The target is a tautomerase cis-CaaD-like domain-containing protein from unclassified Caudoviricetes.

Target sequence: MAKFHVALVRVPFSNVASPPVYDFEPIAQEIINTATSSLSTIFPSDDNQYWVVTPIDGDGWASLGAYAASGTPPAPTPALEKGWPVFTGLDRAWKAPKRRRLGITAV

Starting minibinder sequence: SEMMKRYIKELLTDKVSEKDVDRLLSLIQKGKDPKADKEIARLVRKIFSGFGYSEAELDEAVELPKEDLLEMFKNLKELLKELNQ

Co-folded model of the target and the binder:
Amino acid sequence: MAKFHVALVRVPFSNVASPPVYDFEPIAQEIINTATSSLSTIFPSDDNQYWVVTPIDGDGWASLGAYAASGTPPAPTPALEKGWPVFTGLDRAWKAPKRRRLGITAV
Amino acid sequence: SEMMKRYIKELLTDKVSEKDVDRLLSLIQKGKDPKADKEIARLVRKIFSGFGYSEAELDEAVELPKEDLLEMFKNLKELLKELNQ
């Protein structure tokens, strides 16, 4: 079992003179606790959001879920070596396309 | 953790061409050129397949907005830089 903090955050539209700056409070967040694979329950409803993933006590892989125009987005198939690697104690951020969940697979 | 980072670096270098990522970013950043759309779709499909996505998921990935693709692949280049130390 490994715990992953997963958050959706905004980034201002203005250009960046330095690394991207997120709003202080996330739009949504959750802890995913899994031994294998799981999906976020949160997903971005609009554009201009980023996923921020911080593995707490284990490494993992973060992958994009499937799109759905309405309702709950379909479950993707998260897997090892699918998507981006995420390392214990290091946060990683990506552009969060609207209406897609995040898949997490624990290493 | 350093062994895992080296393993991941070797895995990504073997599966993902940095030249393909650079070319994709260049094509997207040139703006709205309809002649580039086919090559953009080809590169998106190739690169995402290197990240373990299925053909059905690749069909969806090629429909991602170019702005999203730009930001995603900029982040990929940052990841590769971090893995190189």
């Amino acid at each position: 079992m490994a715990k992953f903090h997963v958050a959706l955050v905004r980034v201002p539209f203005s250009n960046v003179a330095s690394p991207p700056v997120y709003d202080f409070e996330p739009i949504a967040q959750e802890i995913i606790n899994t031994a294998t694979s799981s999906l976020s329950t949160i997903f971005p409803s609009d554009d201009n959001q980023y996923w921020v993933v911080t593995p707490i006590d284990g490494d993992g892989w973060a992958s994009l879920g499937a799109y759905a125009a309405s309702g709950t987005p379909p479950a993707p198939t998260p897997a090892l070596e699918k998507g981006w690697p995420v390392f214990t104690g290091l946060d990683r951020a990506w552009k969060a396309p609207k209406r897609r969940r995040l898949g997490i697979t624990a290493v | 953790s350093e062994m895992m980072k080296r393993y991941i670096k070797e895995l990504l270098t073997d599966k993902v061409s940095e030249k393909d990522v650079d070319r994709l970013l260049s094509l997207i950043q040139k703006g709205k050129d309809p002649k580039a759309d086919k090559e953009i779709a080809r590169l998106v499909r190739k690169i995402f397949s290197g990240f373990g996505y299925s053909e059905a998921e690749l069909d969806e990935a090629v429909e991602l907005p170019k702005e999203d693709l730009l930001e995603m692949f900029k982040n990929l280049k940052e990841l590769l830089k971090e893995l190189n130390q």

All structures and binding effects described here are computed predictions, not laboratory measurements.

## Mutant 1

L11E/L64F/D68L leaves the starting design, the initial baseline, a much weaker predicted binder. Binder L11 originally lies against target W61 and E81, binder L64 against target P97 and R100, and binder D68 forms a salt bridge with target K95. The mutant cannot be placed reliably, but a new acid beside E81 and the loss of the acid facing K95 are both plausible liabilities.

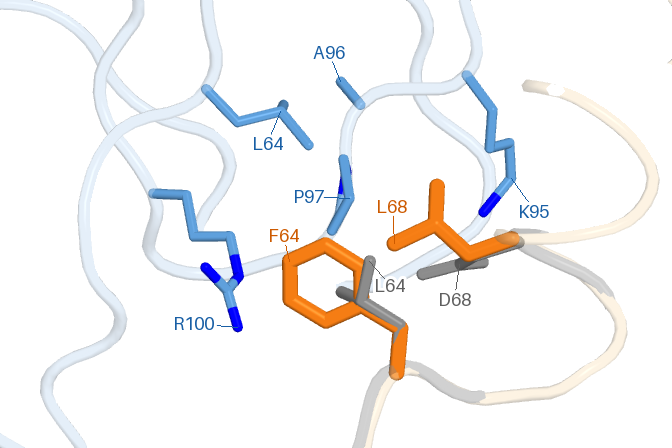
L64F and D68L overlaid on the earlier pose, with old side chains gray, new ones orange and target L64, K95, P97 and R100 blue. Each close-up shows one of several predicted models, with close polar atoms joined by dashes; the text goes by what most predictions agree on, which may be fewer bonds.

## Mutant 2

Compared with the baseline, L12F/L79M is predicted to bind far better. In helix 1, L12 has no persistent target contact, whereas F12 reaches target W61, W84 and P85. In helix 5, M79 keeps the leucine's contact with target R92 and trades P85 for W84. Together, the aromatic ring and flexible methionine probably cover this nonpolar patch more fully. Both swaps enter the baseline.

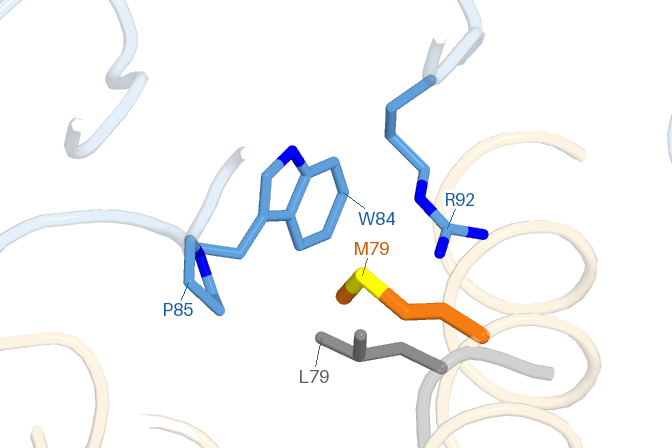
L79M with target W84, P85 and R92.

## Mutant 3

The computed result for Y7R/K9I is tighter binding. Neither tyrosine nor arginine at binder position 7 engages the target consistently here. Position 9, also in helix 1, touches target F87 before and after. Isoleucine may suit that ring better than a charged lysine, although the contacts offer no clear explanation for the gain. Both swaps are retained.

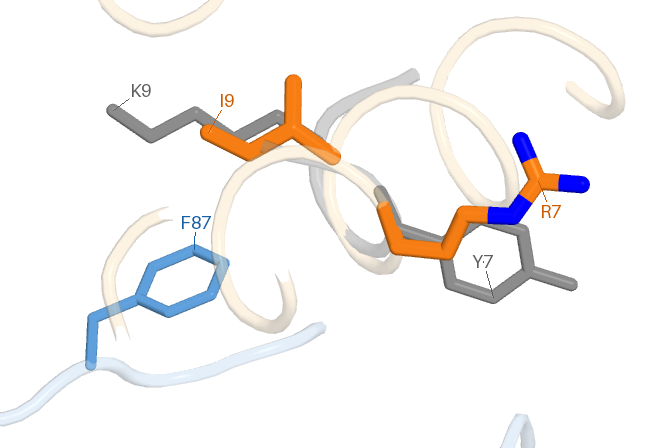
K9I and Y7R with target F87.

## Mutant 4

K5R/G52P is expected to bind far more weakly than the baseline. R5 rests on target F87, as the lysine does, and loop residue P52 meets target E81 and K82, which glycine only grazes. However, neighboring binder F51 loses its backbone hydrogen bond to target G83, and binder I9 leaves F87. The rigid proline may distort the loop. The baseline stands.

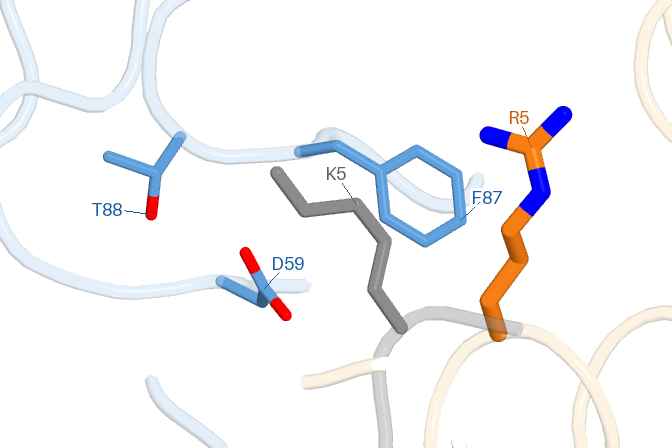
K5R with target D59, F87 and T88.

## Mutant 5

M4I/I9L/K15Y makes for a much weaker predicted binder and is discarded. In baseline helix 1, M4 brushes target V107, I9 contacts target F87 and K15 pairs with target E81. Tyrosine cannot supply that salt bridge, but without a dependable model of the complex, the swaps' contributions remain uncertain.

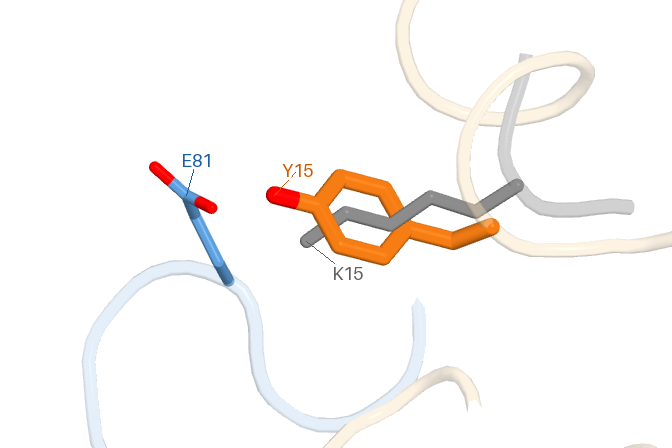
K15Y overlaid on the earlier pose, with target E81.

## Mutant 6

Against the baseline, E57A/M79Y fares far worse in predicted binding, with no convincing placement. Alanine removes the helix 4 carboxylate that hydrogen-bonds to target T77 and pairs with target K82. Tyrosine may also be too bulky for methionine's place against target W84 and R92. Neither swap is kept.

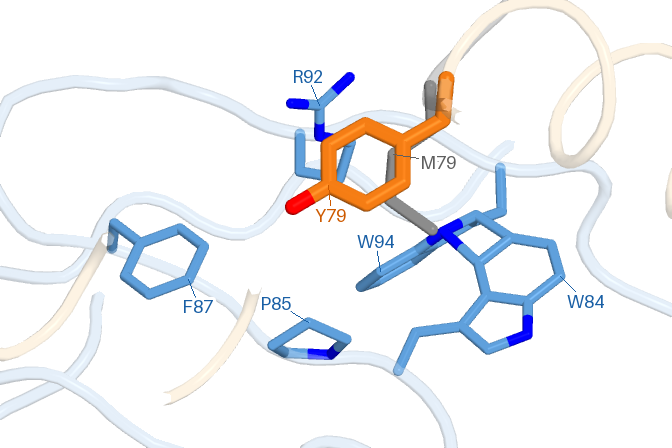
M79Y overlaid on the earlier pose, with target W84, P85, F87, R92 and W94.

## Mutant 7

Calculations for K5R/E60R/L64V indicate much weaker binding, and no trustworthy pose emerges. Baseline E60, in helix 4, forms a salt bridge with target R100, so arginine here probably turns attraction into repulsion. Valine also shortens the binder's loop side chain facing target P97 and R100, while K5R alters the residue on target F87. The baseline is unchanged.

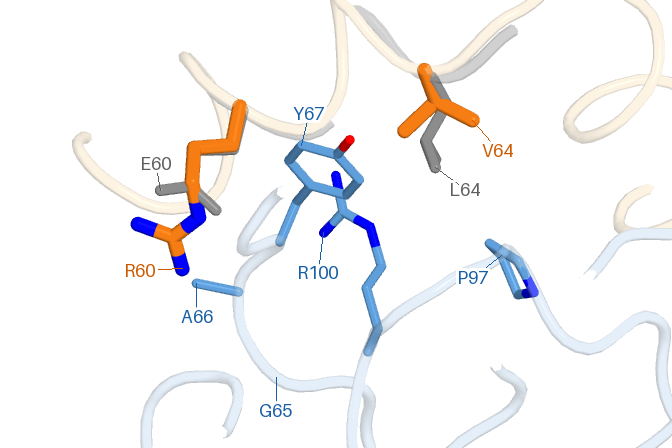
E60R and L64V overlaid on the earlier pose, with target A66, P97 and R100.

## Mutant 8

F12Y/E60M/M79E will presumably bind far less well than the baseline, and its position on the target is unresolved. The swaps add a hydroxyl to the ring facing target W61, W84 and P85, remove the charge partnering target R100, and put an acid where methionine meets target W84. Burying polar groups could be costly, even with target R92 nearby. The mutant is dropped.

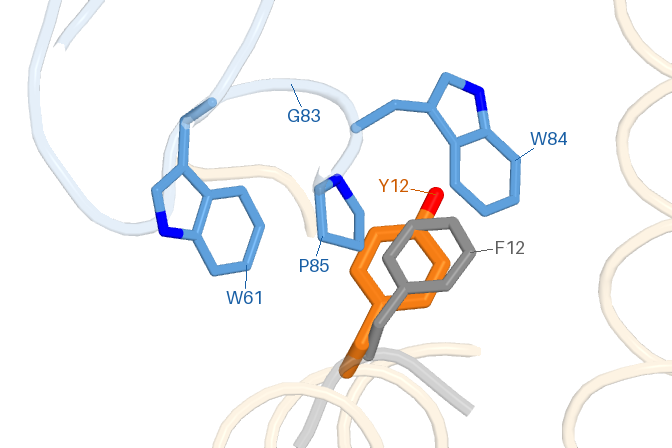
F12Y with target W61, G83, W84 and P85.

## Mutant 9

E57S/E60F/M72Y leaves the design much weaker in predicted binding and is not adopted. It removes the helix 4 acids that pair with target K82 and R100, and enlarges the helix 5 residue lying against target K95 and P97. Lost charge complementarity is a likely factor, though no reliable pose is available to check this.

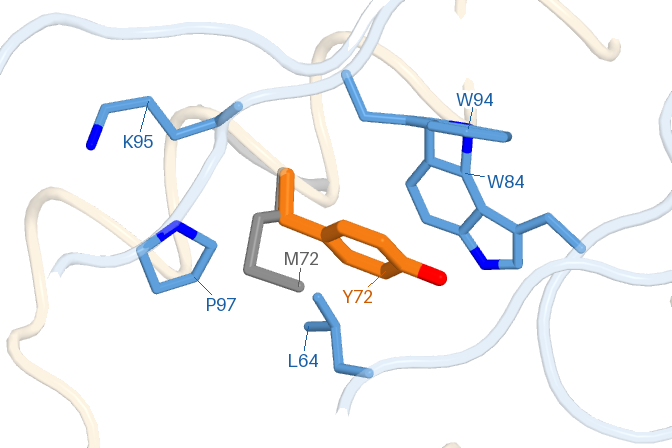
M72Y overlaid on the earlier pose, with target W94, K95 and P97.

## Mutant 10

Relative to the baseline, I8L/L76W has far poorer predicted affinity. Binder I8 contacts target W61, F87 and V107, whereas L8 reaches only P85. W76 touches target W84, as the leucine does, but binder F12 loses W61 and W84. The altered branching at position 8 or added bulk at 76 may displace helix 1. Both swaps are discarded.

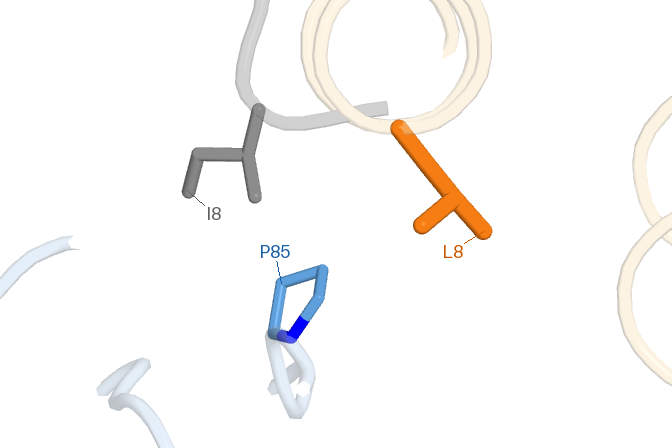
I8L with target P85, the old binder overlaid on the new pose.

## Mutant 11

Modelling of K15R/L25I/E60D gives tighter binding. Binder R15 exchanges lysine's salt bridge with target E81 for packing on W61 and hydrogen bonds to the E81 and G83 backbone. Binder D60 keeps target A66 and the R100 salt bridge, adding hydrogen bonds to the target's Y67 backbone and, through its own backbone, to R100. Position 25, in helix 2, has no lasting target contact either way. Arginine's broad guanidinium and the shorter acid plausibly fit these loops better. All three swaps join the baseline.

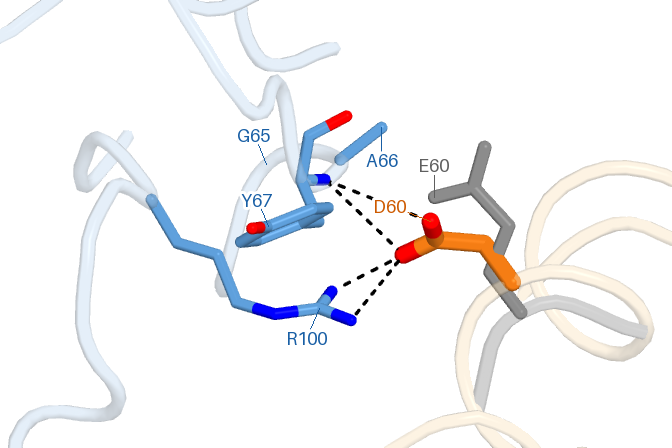
E60D with target G65, A66, Y67 and R100.

## Mutant 12

I9F/D60E is expected to bind much more weakly than the baseline. Binder F9 loses isoleucine's contact with target F87, and E60 retains only target A66, giving up Y67 and R100. Since glutamate pairs with R100 in earlier baselines, its length alone is an incomplete explanation, and the larger ring at position 9 may contribute. The baseline holds.

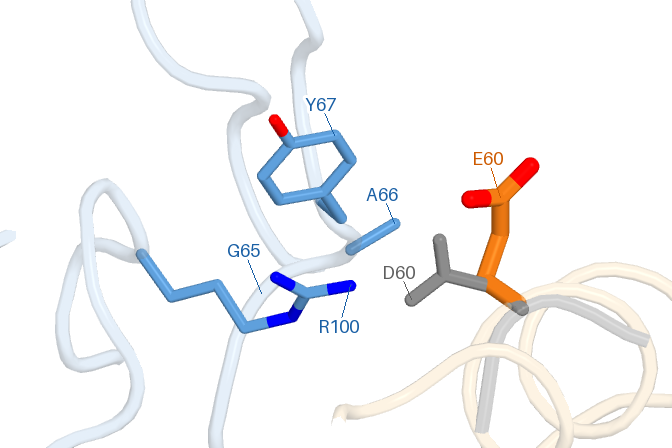
D60E with target G65, A66, Y67 and R100.

## Mutant 13

R15V/F51W/M72E yields a far weaker predicted binder with no well-defined pose. Valine cannot reproduce arginine's hydrogen bonds to the target backbone at E81 and G83. Tryptophan enlarges the helix 3 residue whose backbone bonds to G83, and glutamate replaces a nonpolar contact with target K95. Any of these could matter, and none is kept.

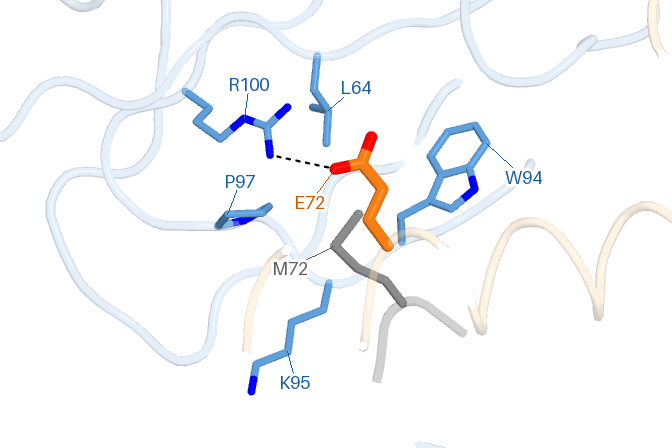
M72E with target W94, K95, P97 and R100.

## Mutant 14

Set against the baseline, R15V/D60W/L64Y is far worse in predicted binding and cannot be positioned with confidence. It removes both the arginine that bonds to the target's E81 and G83 backbone and the acid facing target R100. Large rings at binder positions 60 and 64 may also crowd R100. The mutant is set aside.

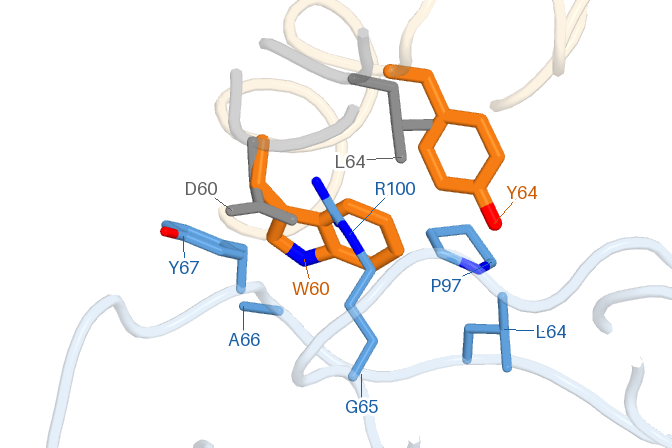
D60W and L64Y with target A66, Y67, P97 and R100.

## Mutant 15

The computed outcome for D60Q/L64W is much weaker binding. Neutral Q60 still touches target A66 but loses aspartate's bonds to Y67 and R100. Binder W64 keeps target R100 while exchanging P97 for the target's own L64. Distant contacts also lapse, including binder F12 with target W61, suggesting a shifted fit. The baseline remains.

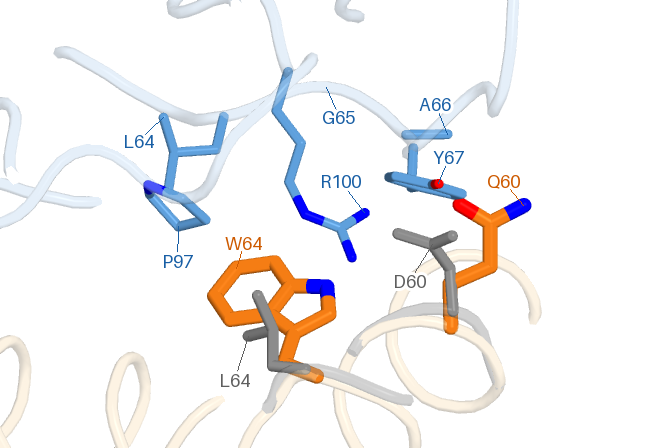
D60Q and L64W with target L64, A66, Y67, P97 and R100.

## Mutant 16

Y53F/M79L will presumably bind far more weakly than the baseline. Loop residue F53 preserves packing on target S63, K82 and G83 but lacks the hydroxyl that bonds to the target's L64 backbone. Baseline M79 spans target W84, P85, R92 and W94, whereas L79 meets only P85 and F87. Either loss could contribute, and neither swap is carried forward.

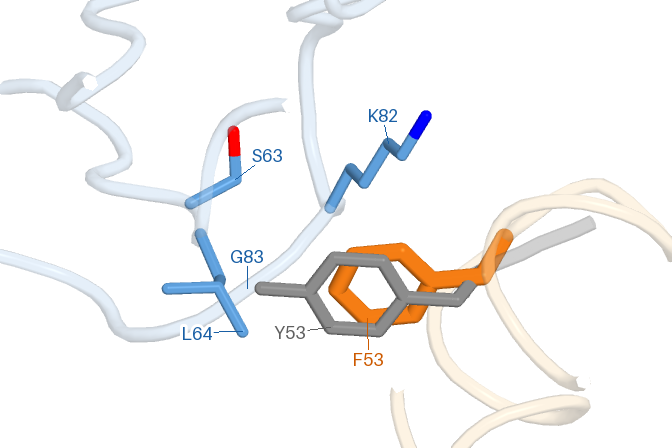
Y53F with target S63, L64, K82 and G83.

## Final design and target preferences

The best design is mutant 11, which carries Y7R/K9I/L12F/K15R/L25I/E60D/L79M and is predicted to bind far better than the starting design.

Final sequence: SEMMKRRIIELFTDRVSEKDVDRLISLIQKGKDPKADKEIARLVRKIFSGFGYSEAELDDAVELPKEDLLEMFKNLKEMLKELNQ

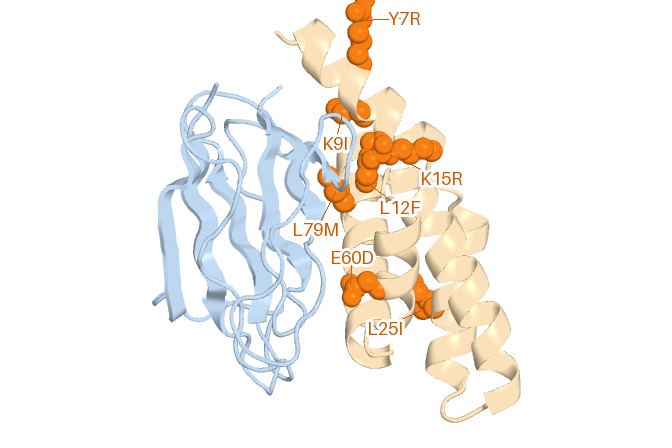
The final complex, with the target pale blue, the binder pale orange and side chains differing from the start as orange spheres.

Because every mutant combines swaps, individual preferences are inferences. The predictions favor well-fitted nonpolar side chains over target W61, W84, P85, F87 and W94: isoleucine at binder positions 8 and 9, leucine at 11 and 76, phenylalanine at 12 and flexible methionine at 79. Binder L64 and M72 add moderately sized contacts at target P97 and K95, respectively.

Around this packing, the models favor acids facing the target's basic residues, with binder E57 at K82, D60 at R100, D68 and E71 at K95, and E82 at R92. They also favor hydrogen bonds to the target's backbone, from binder R15, the F51 backbone, the Y53 hydroxyl, D60 and N75.

The predictions argue against removing the charges at binder positions 15, 57 and 60, putting acids against the tryptophans, or introducing proline at 52. Larger rings at 9, 51, 64, 72, 76 and 79 appear only in mutants with much weaker predicted binding. Even conservative swaps such as I8L and Y53F warrant caution, since the modelled interface seems sensitive to both side-chain shape and hydrogen bonding.